Design review of a minibinder against PTS sorbitol transporter subunit IIA

A loop glutamate, ringed by binder side chains in the starting model, was the most distinctive residue of this site on the Enterococcus PTS sorbitol transporter subunit IIA. All structures and binding outcomes here were computed, and none was measured in an assay.

Target sequence: MKLKSNWIKDAGGNDKMITGKITAIGEQAIDVNEKLLIFFDESATNGLKPYAIIQDVPKAAEITLQKGDEIRFGDMKYTVNHVGNTALKGLHEIQHASFVFDEVPESDSIVNGVYLSPFEVPQLEVGLTITYPGK

Starting binder, 67 residues: NSNMSTLEKLRFLKEHATEEEMDELARFLYEDEKAYKKLLKELADKYDVSDSIMVKYLVAYIPRKNQ

Modelled complex:
């Protein structure tokens, strides 16, 4: 018998990583003073693209997301503090979410929002890998 | 207004922007209407926020239709 290491217990589904890639950054998508980024897949309208970051996540339907999870933009690690009611559906269907790098408000949180800490907009570039949790 | 945080600007828009204005802008931006730039600039100027904040508010709080 080979080593006992051949009996590696399946890690829970929570160890799976789903990767995506930034394919475009709208000319006005990122402002150093604006702690909110909007993401879409290539289906974003021409009116939205200048203000959005376009990503391609081939296995987007496998993304899972809940408070306490980690999202990475390149090597920058962010903790999920709150997931809006429509955020996961948007990520699954058109890779759409509003990423908020600020505190979760007591009321009127963004329904497609994913609230992250630290409260610092990551440096993004075309080609950057985004890593989501998955099943 | 111009020195407000992003969340303060979003809250200000939520308190002051009308449903009619936002529905009109949403139609232009979500449905690829050619004239969106003029309306976007007018509303951003009216509420003293950047074009990007106006769009981010709209995307965050105004329902989208199949786009």
């Amino acid at each position: 018998m080979k080593l006992k290491s051949n009996w590696i217990k399946d890690a829970g589904g929570n160890d799976k990583m789903i990767t995506g890639k930034i394919t475009a950054i709208g000319e006005q998508a990122i402002d150093v003073n604006e702690k909110l980024l909007i993401f879409f897949d290539e289906s974003a309208t021409n009116g939205l693209k200048p203000y959005a970051i376009i990503q391609d996540v081939p296995k987007a339907a496998e993304i899972t997301l809940q408070k306490g999870d980690e999202i990475r933009f390149g090597d920058m690690k962010y903790t999920v503090n709150h997931v809006g009611n429509t955020a996961l559906k948007g990520l699954h269907e058109i890779q759409h979410a509003s990423f908020v790098f600020d505190e979760v408000p007591e009321s009127d949180s963004i329904v497609n929002g994913v609230y992250l800490s630290p409260f610092e907009v990551p440096q993004l570039e075309v080609g950057l890998t985004i890593t989501y949790p998955g099943k | 207004n111009s020195n407000m945080s992003t969340l303060e600007k979003l809250r200000f828009l939520k308190e002051h922007a009308t449903e009619e204005e936002m529905d009109e802008l949403a139609r232009f931006l979500y449905e690829d209407e050619k004239a969106y730039k003029k309306l976007l600039k007018e509303l951003a100027d009216k509420y003293d926020v950047s074009d990007s904040i106006m769009v981010k508010y709209l995307v965050a709080y105004i329902p989208r239709k199949n786009q």

That glutamate was target E34, met by binder S50, S52, I53 and K56. The binder's fourth helix also lay against target I38, Y51 and I110, while its second helix and the following loop faced target T45 to L48. Each mutant was built on the incumbent, the best design so far, and compared with it. Residues below are the binder's unless marked as the target's.

1. Following A60->S, the target was predicted to be bound about as well as by the incumbent. A60, in the fourth helix, had rested against target I110. Serine kept that contact and hydrogen-bonded to target S98, perhaps recovering only what it cost to take its hydroxyl out of water. A60 stayed.

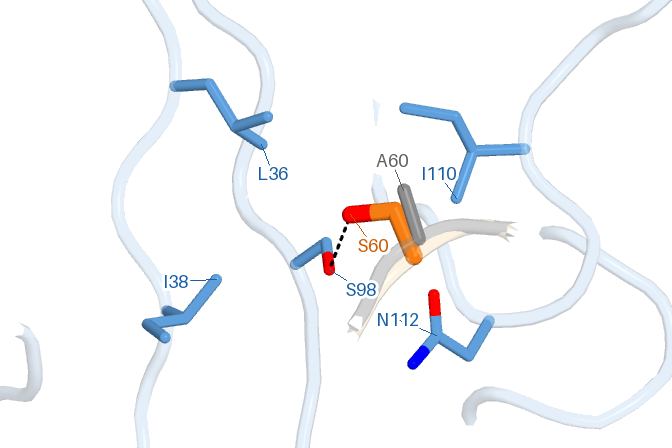
A60->S near target S98 and I110, with the old side chain gray, the new one orange and target residues blue. Here and below, any dashes link polar atoms that lie close in one sampled model; the discussion ignores those that don't recur across predictions.

2. For I53->Y, predicted binding deteriorated sharply relative to the incumbent. I53, in the fourth helix, had packed against target E34, and the tyrosine mutant could not be placed reliably. The ring may have been too large for the space beside the glutamate. I53 was retained.

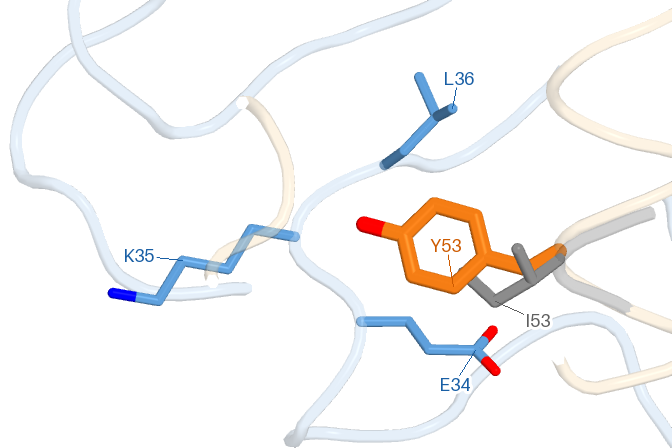
I53->Y with target E34, K35 and L36.

3. With V55->Y installed, the binder was modelled as far inferior. V55, in the fourth helix, had lain against target Y51. Tyrosine reached target I38 and L48 as well, hydrogen-bonding to the latter's backbone. However, Y30 lost its packing on target L48, and L29 and D32 lost contacts with target T45. The larger side chain apparently displaced its neighbours, and V55 stayed.

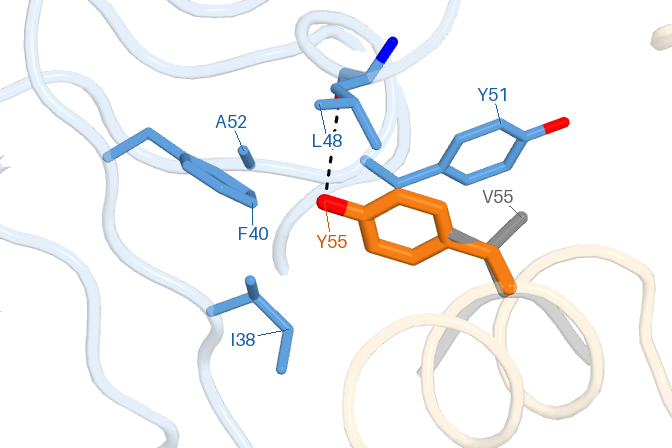
V55->Y among target I38, L48 and Y51.

4. All told, the D32->I mutant was predicted to bind much more weakly. D32, in the loop after the second helix, had packed against target T45 and N46 and hydrogen-bonded to the backbone of target N46 and G47. Isoleucine's side chain cannot form such bonds, a plausible reason why no dependable pose emerged. It was dropped.

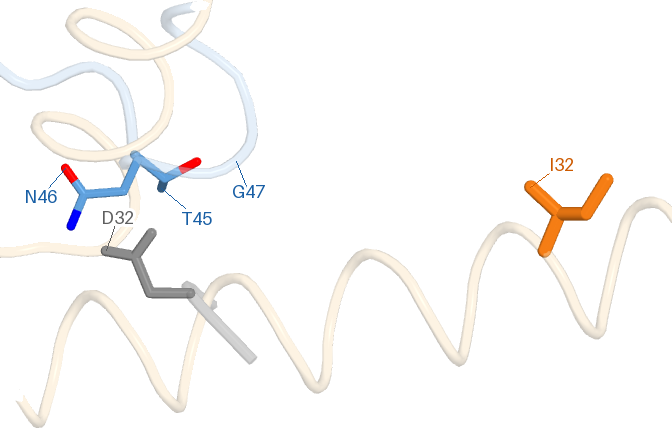
D32->I, laid onto the earlier design's pose, beside target T45, N46 and G47.

5. Predicted affinity after V55->Q was greatly reduced. Valine's nonpolar contact with target Y51 gave way to an uncertain binding mode. Glutamine, like tyrosine, is longer and has a polar tip, suggesting that this position suited a compact hydrophobic group. Valine remained.

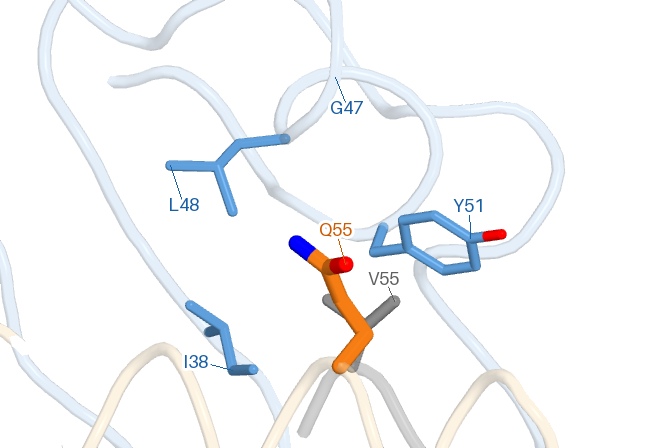
V55->Q with target I38, G47, L48 and Y51.

6. Following V55->P and Y61->I, the target was expected to be bound far worse, and the complex was poorly defined. Proline probably distorted the fourth helix opposite target Y51. In the same helix, Y61 had packed on target I110 and hydrogen-bonded to the backbone of target D108, a bond isoleucine's side chain cannot make. Either mutation could have been responsible, and neither was kept.

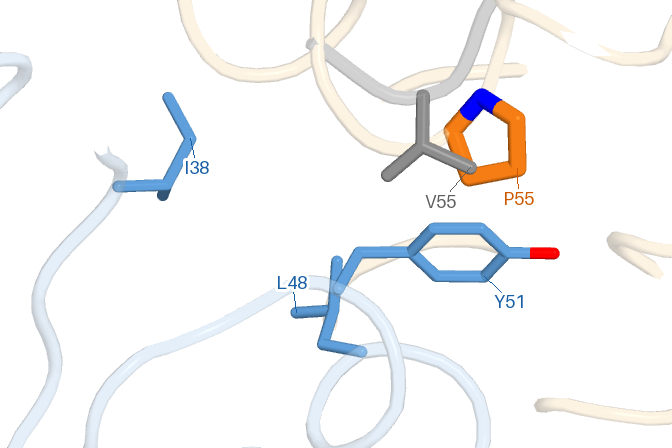
V55->P near target I38, L48 and Y51.

7. For L7->F with I53->R, computed binding deteriorated severely. L7, in the first helix, had touched target D102, and I53 had touched target E34. Arginine could in principle pair with that glutamate, but no trustworthy pose was found. Both replacements added bulk, and their effects could not be separated. Both were discarded.

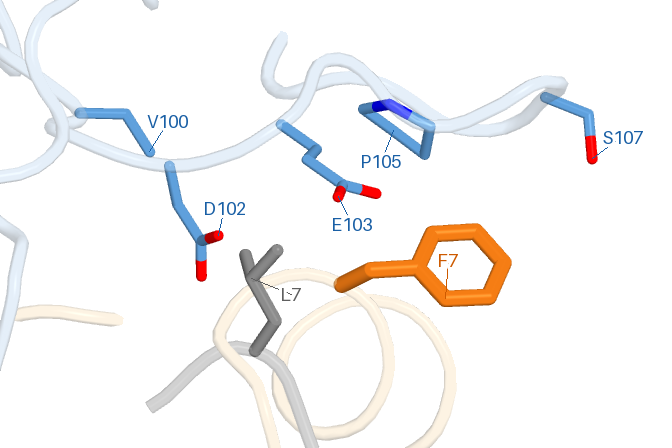
L7->F near target V100, D102 and E103.

8. With D32->Q installed, the binder was predicted to be much inferior, and its position on the target was unresolved. Glutamine can hydrogen-bond, but it is longer than aspartate and uncharged. Polarity alone therefore seemed insufficient against the backbone of target N46 and G47. D32 stayed.

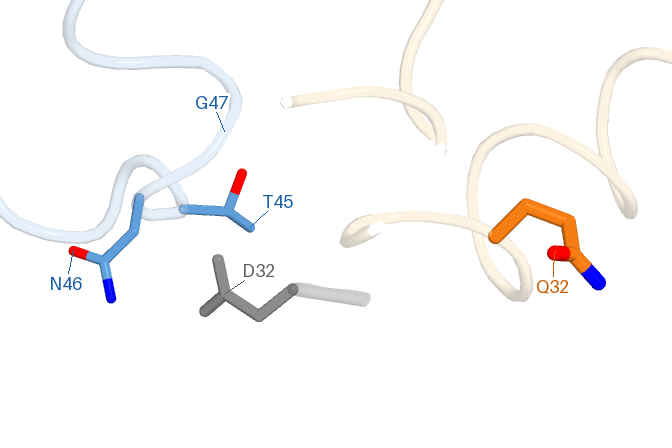
D32->Q, superimposed on the earlier design's pose, with target T45, N46 and G47.

9. Overall, the R64->K mutant was predicted to bind about as well as the incumbent. Neither side chain made a lasting target contact from this fourth-helix position, and the positive charge was conserved. R64 was left in place.

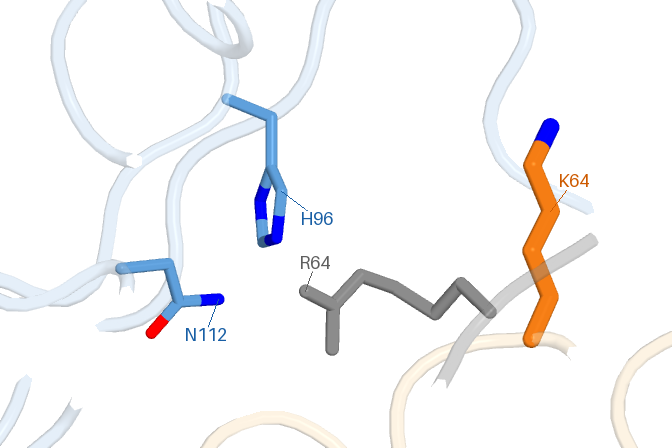
R64->K with target H96 and N112.

10. Modelled affinity after E31->T and D32->T was greatly reduced, with no convincing pose. In this loop E31 had only grazed target T45, whereas D32 had bonded to the target backbone. The earlier D32 mutants made loss of its carboxylate the likelier cause, although E31->T was not tested alone. Neither was adopted.

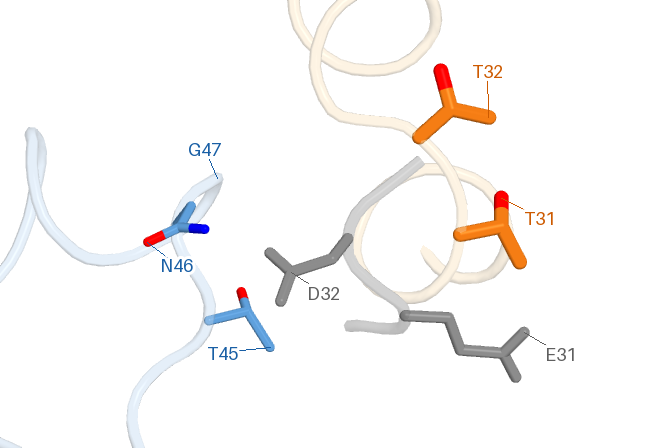
E31->T and D32->T, laid onto the earlier design's pose, near target T45, N46 and G47.

11. Following L10->V and L40->F, the target was predicted to be bound worse. L10, in the first helix, had brushed target L36 and I110, and the shorter valine made no persistent contact. L40, in the third helix, had packed against target Y51, which phenylalanine hardly reached. Either loss of nonpolar contact could have mattered, and both leucines stayed.

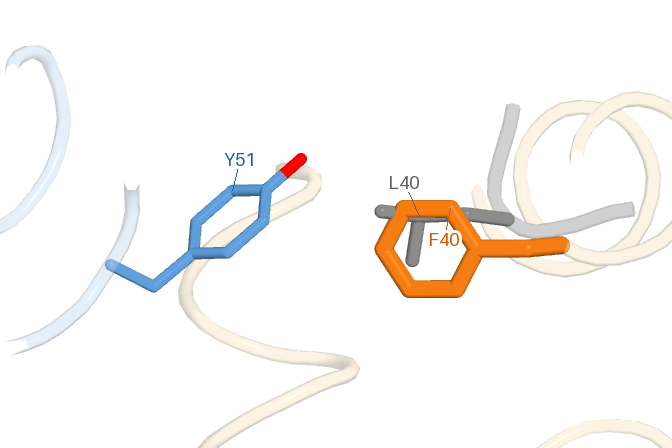
L40->F beside target Y51.

12. For L7->V, predicted binding deteriorated. Valine packed against target D102 just as leucine had, so the contacts did not explain the decline. Valine's lower helix propensity may have contributed. L7 was retained.

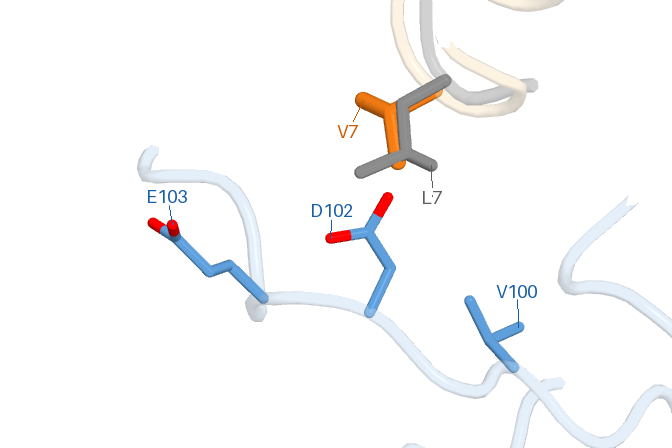
L7->V with target V100, D102 and E103.

13. With Y36->S installed, the binder was predicted to be superior. Y36, in the loop before the third helix, had leaned on target G47, while serine made no stable contact. L29 now packed against target L48, and S52 hydrogen-bonded to the backbone of target Q28. Removing the ring may have let the binder settle more comfortably. This mutant became the incumbent.

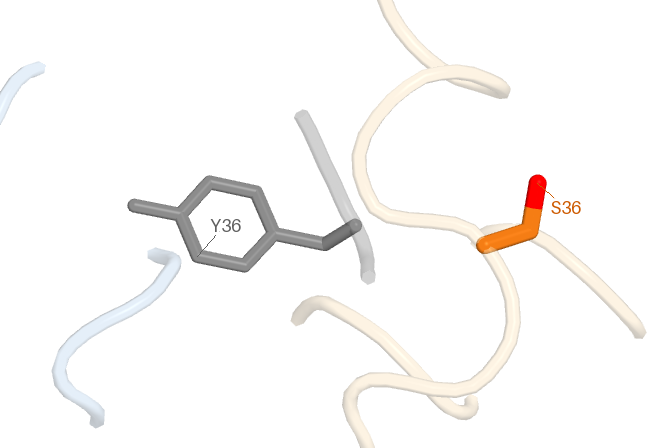
Y36->S, with the old binder laid onto the new pose and no target residue near enough to draw.

14. All told, the mutant carrying N1->P and K14->E was predicted to bind more strongly. The terminal position stayed clear of the target. K14, in the first helix, had been salt-bridged to target D108, and glutamate gave up that contact. Elsewhere L10 met target I110, V59 met target H96 and P63 met target T86, while T6, S52 and K56 lost hydrogen bonds to the target backbone. Repacking may have outweighed the losses, but neither mutation could be credited alone. Both were carried forward.

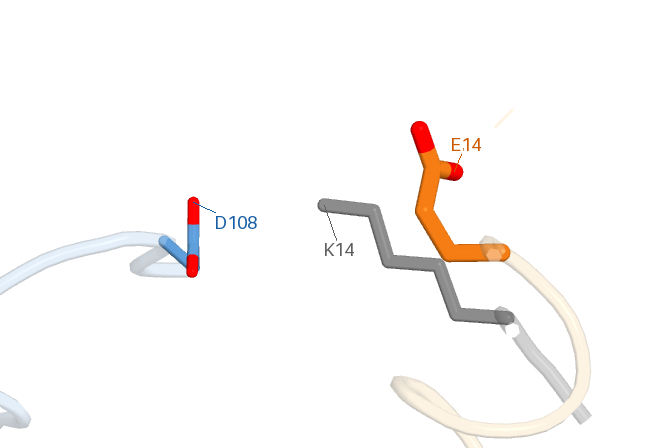
K14->E with target D108.

15. Predicted affinity after Y30->F and D51->N was reduced. At the end of the second helix, phenylalanine kept Y30's packing against target L48. In the fourth helix, asparagine kept D51's contact with target Y51 and added a hydrogen bond to it. Meanwhile D32 let go of target T45 and N46, and E33 moved against the latter. The incumbent stood.

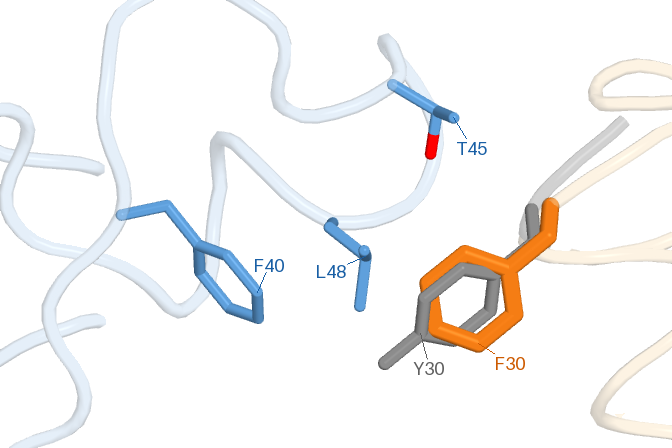
Y30->F near target F40, T45 and L48.

16. Following L7->N, the target was expected to be bound about as well as by the incumbent. L7 by then only skimmed target D102, E103 and I110. Asparagine hydrogen-bonded to the backbone of target E103 and packed against target P105, and Q67 bonded to target N85. These gains may have offset D32's loss of contact with target T45 and N46. L7 stayed.

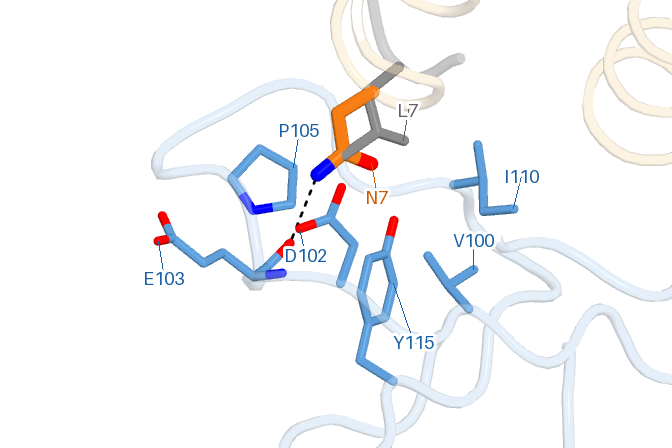
L7->N among target D102, E103, P105 and I110.

17. For Y30->F alone, computed binding deteriorated, so D51->N was not needed for a decline. Phenylalanine packed against target T45 and L48, but D32 again lost target T45 and N46. The hydroxyl may have helped position the adjoining loop, although mutant 16 had lost the same contacts without a net penalty. Y30 was kept.

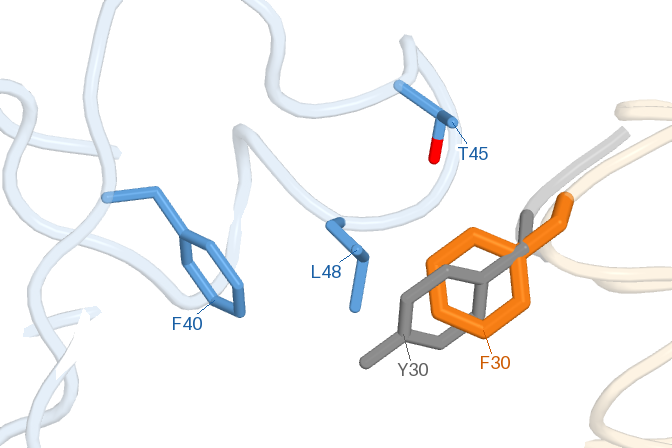
Y30->F as a single mutation, with target F40, T45 and L48.

18. With Q67->R installed, the binder was modelled as inferior. The C-terminal glutamine had packed against target T86, whereas arginine found no regular partner, and D32 lost its packing on target N46. The longer, charged side chain perhaps preferred solvent. Q67 remained.

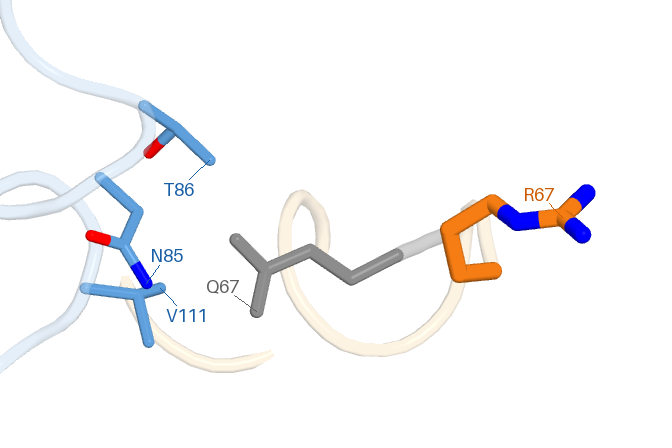
Q67->R near target N85, T86 and V111.

19. On balance, the P63->S mutant was predicted to bind more strongly. P63, late in the fourth helix, had packed against target T86, V111 and N112, and serine kept only the last. T6 gained a hydrogen bond to the backbone of target K35, but D32 lost its bond to target G47 and V59 lost some packing. The contacts did not account for the gain, though replacing proline may have relaxed the helix. The mutation was kept.

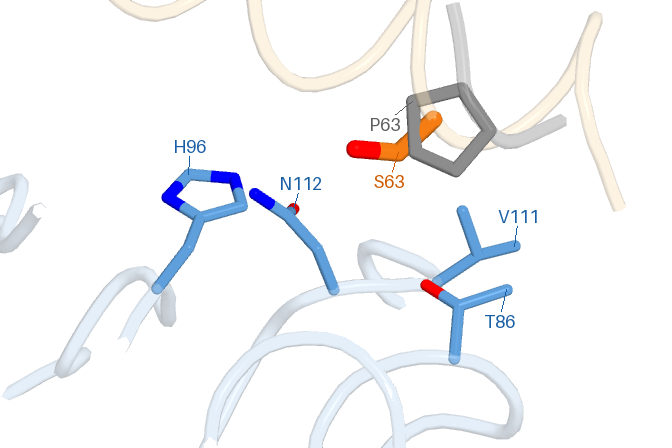
P63->S with target T86, H96, V111 and N112.

That mutant was the best overall, combining N1->P, K14->E, Y36->S and P63->S. It was predicted to bind far better than the starting design, with a confidently modelled interface.

Final binder: PSNMSTLEKLRFLEEHATEEEMDELARFLYEDEKASKKLLKELADKYDVSDSIMVKYLVAYISRKNQ

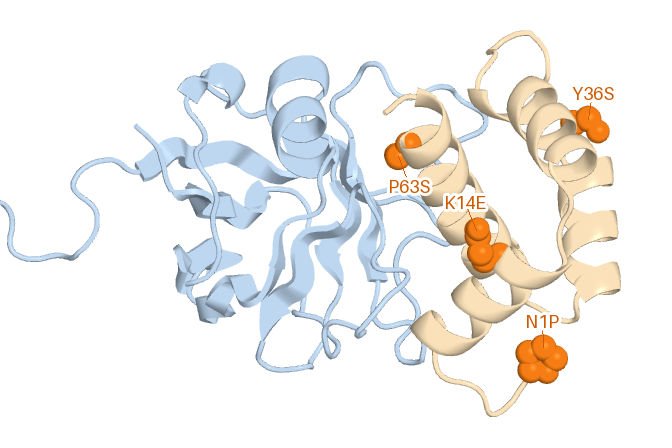
The final complex, with the target pale blue, the binder pale orange and side chains that differ from the start as orange spheres.

The predictions favored preserving the centre of the interface. Target E34 took hydrogen bonds from S50 and S52, a salt bridge from K56 and packing from I53, though only the last position was varied. Compact hydrophobic V55 and V59 covered target Y51 and I38 respectively, with L40 also against the tyrosine. The target's T45 to L48 loop was best served by a short carboxylate at binder position 32 and tyrosine at 30, alongside L29. At the edges, L7 met target V100 and D102, L10 met target I110, R11 paired with target D108, and Q67 rested on target T86.

The models disfavored longer side chains at binder positions 53 and 55, every replacement tried for D32, phenylalanine at 30, valine at 7 and arginine at 67. They preferred serine to tyrosine at 36 and to proline at 63. Added hydrogen bonds alone did not raise predicted affinity, and small residues at the margins, around an intact centre, fared best.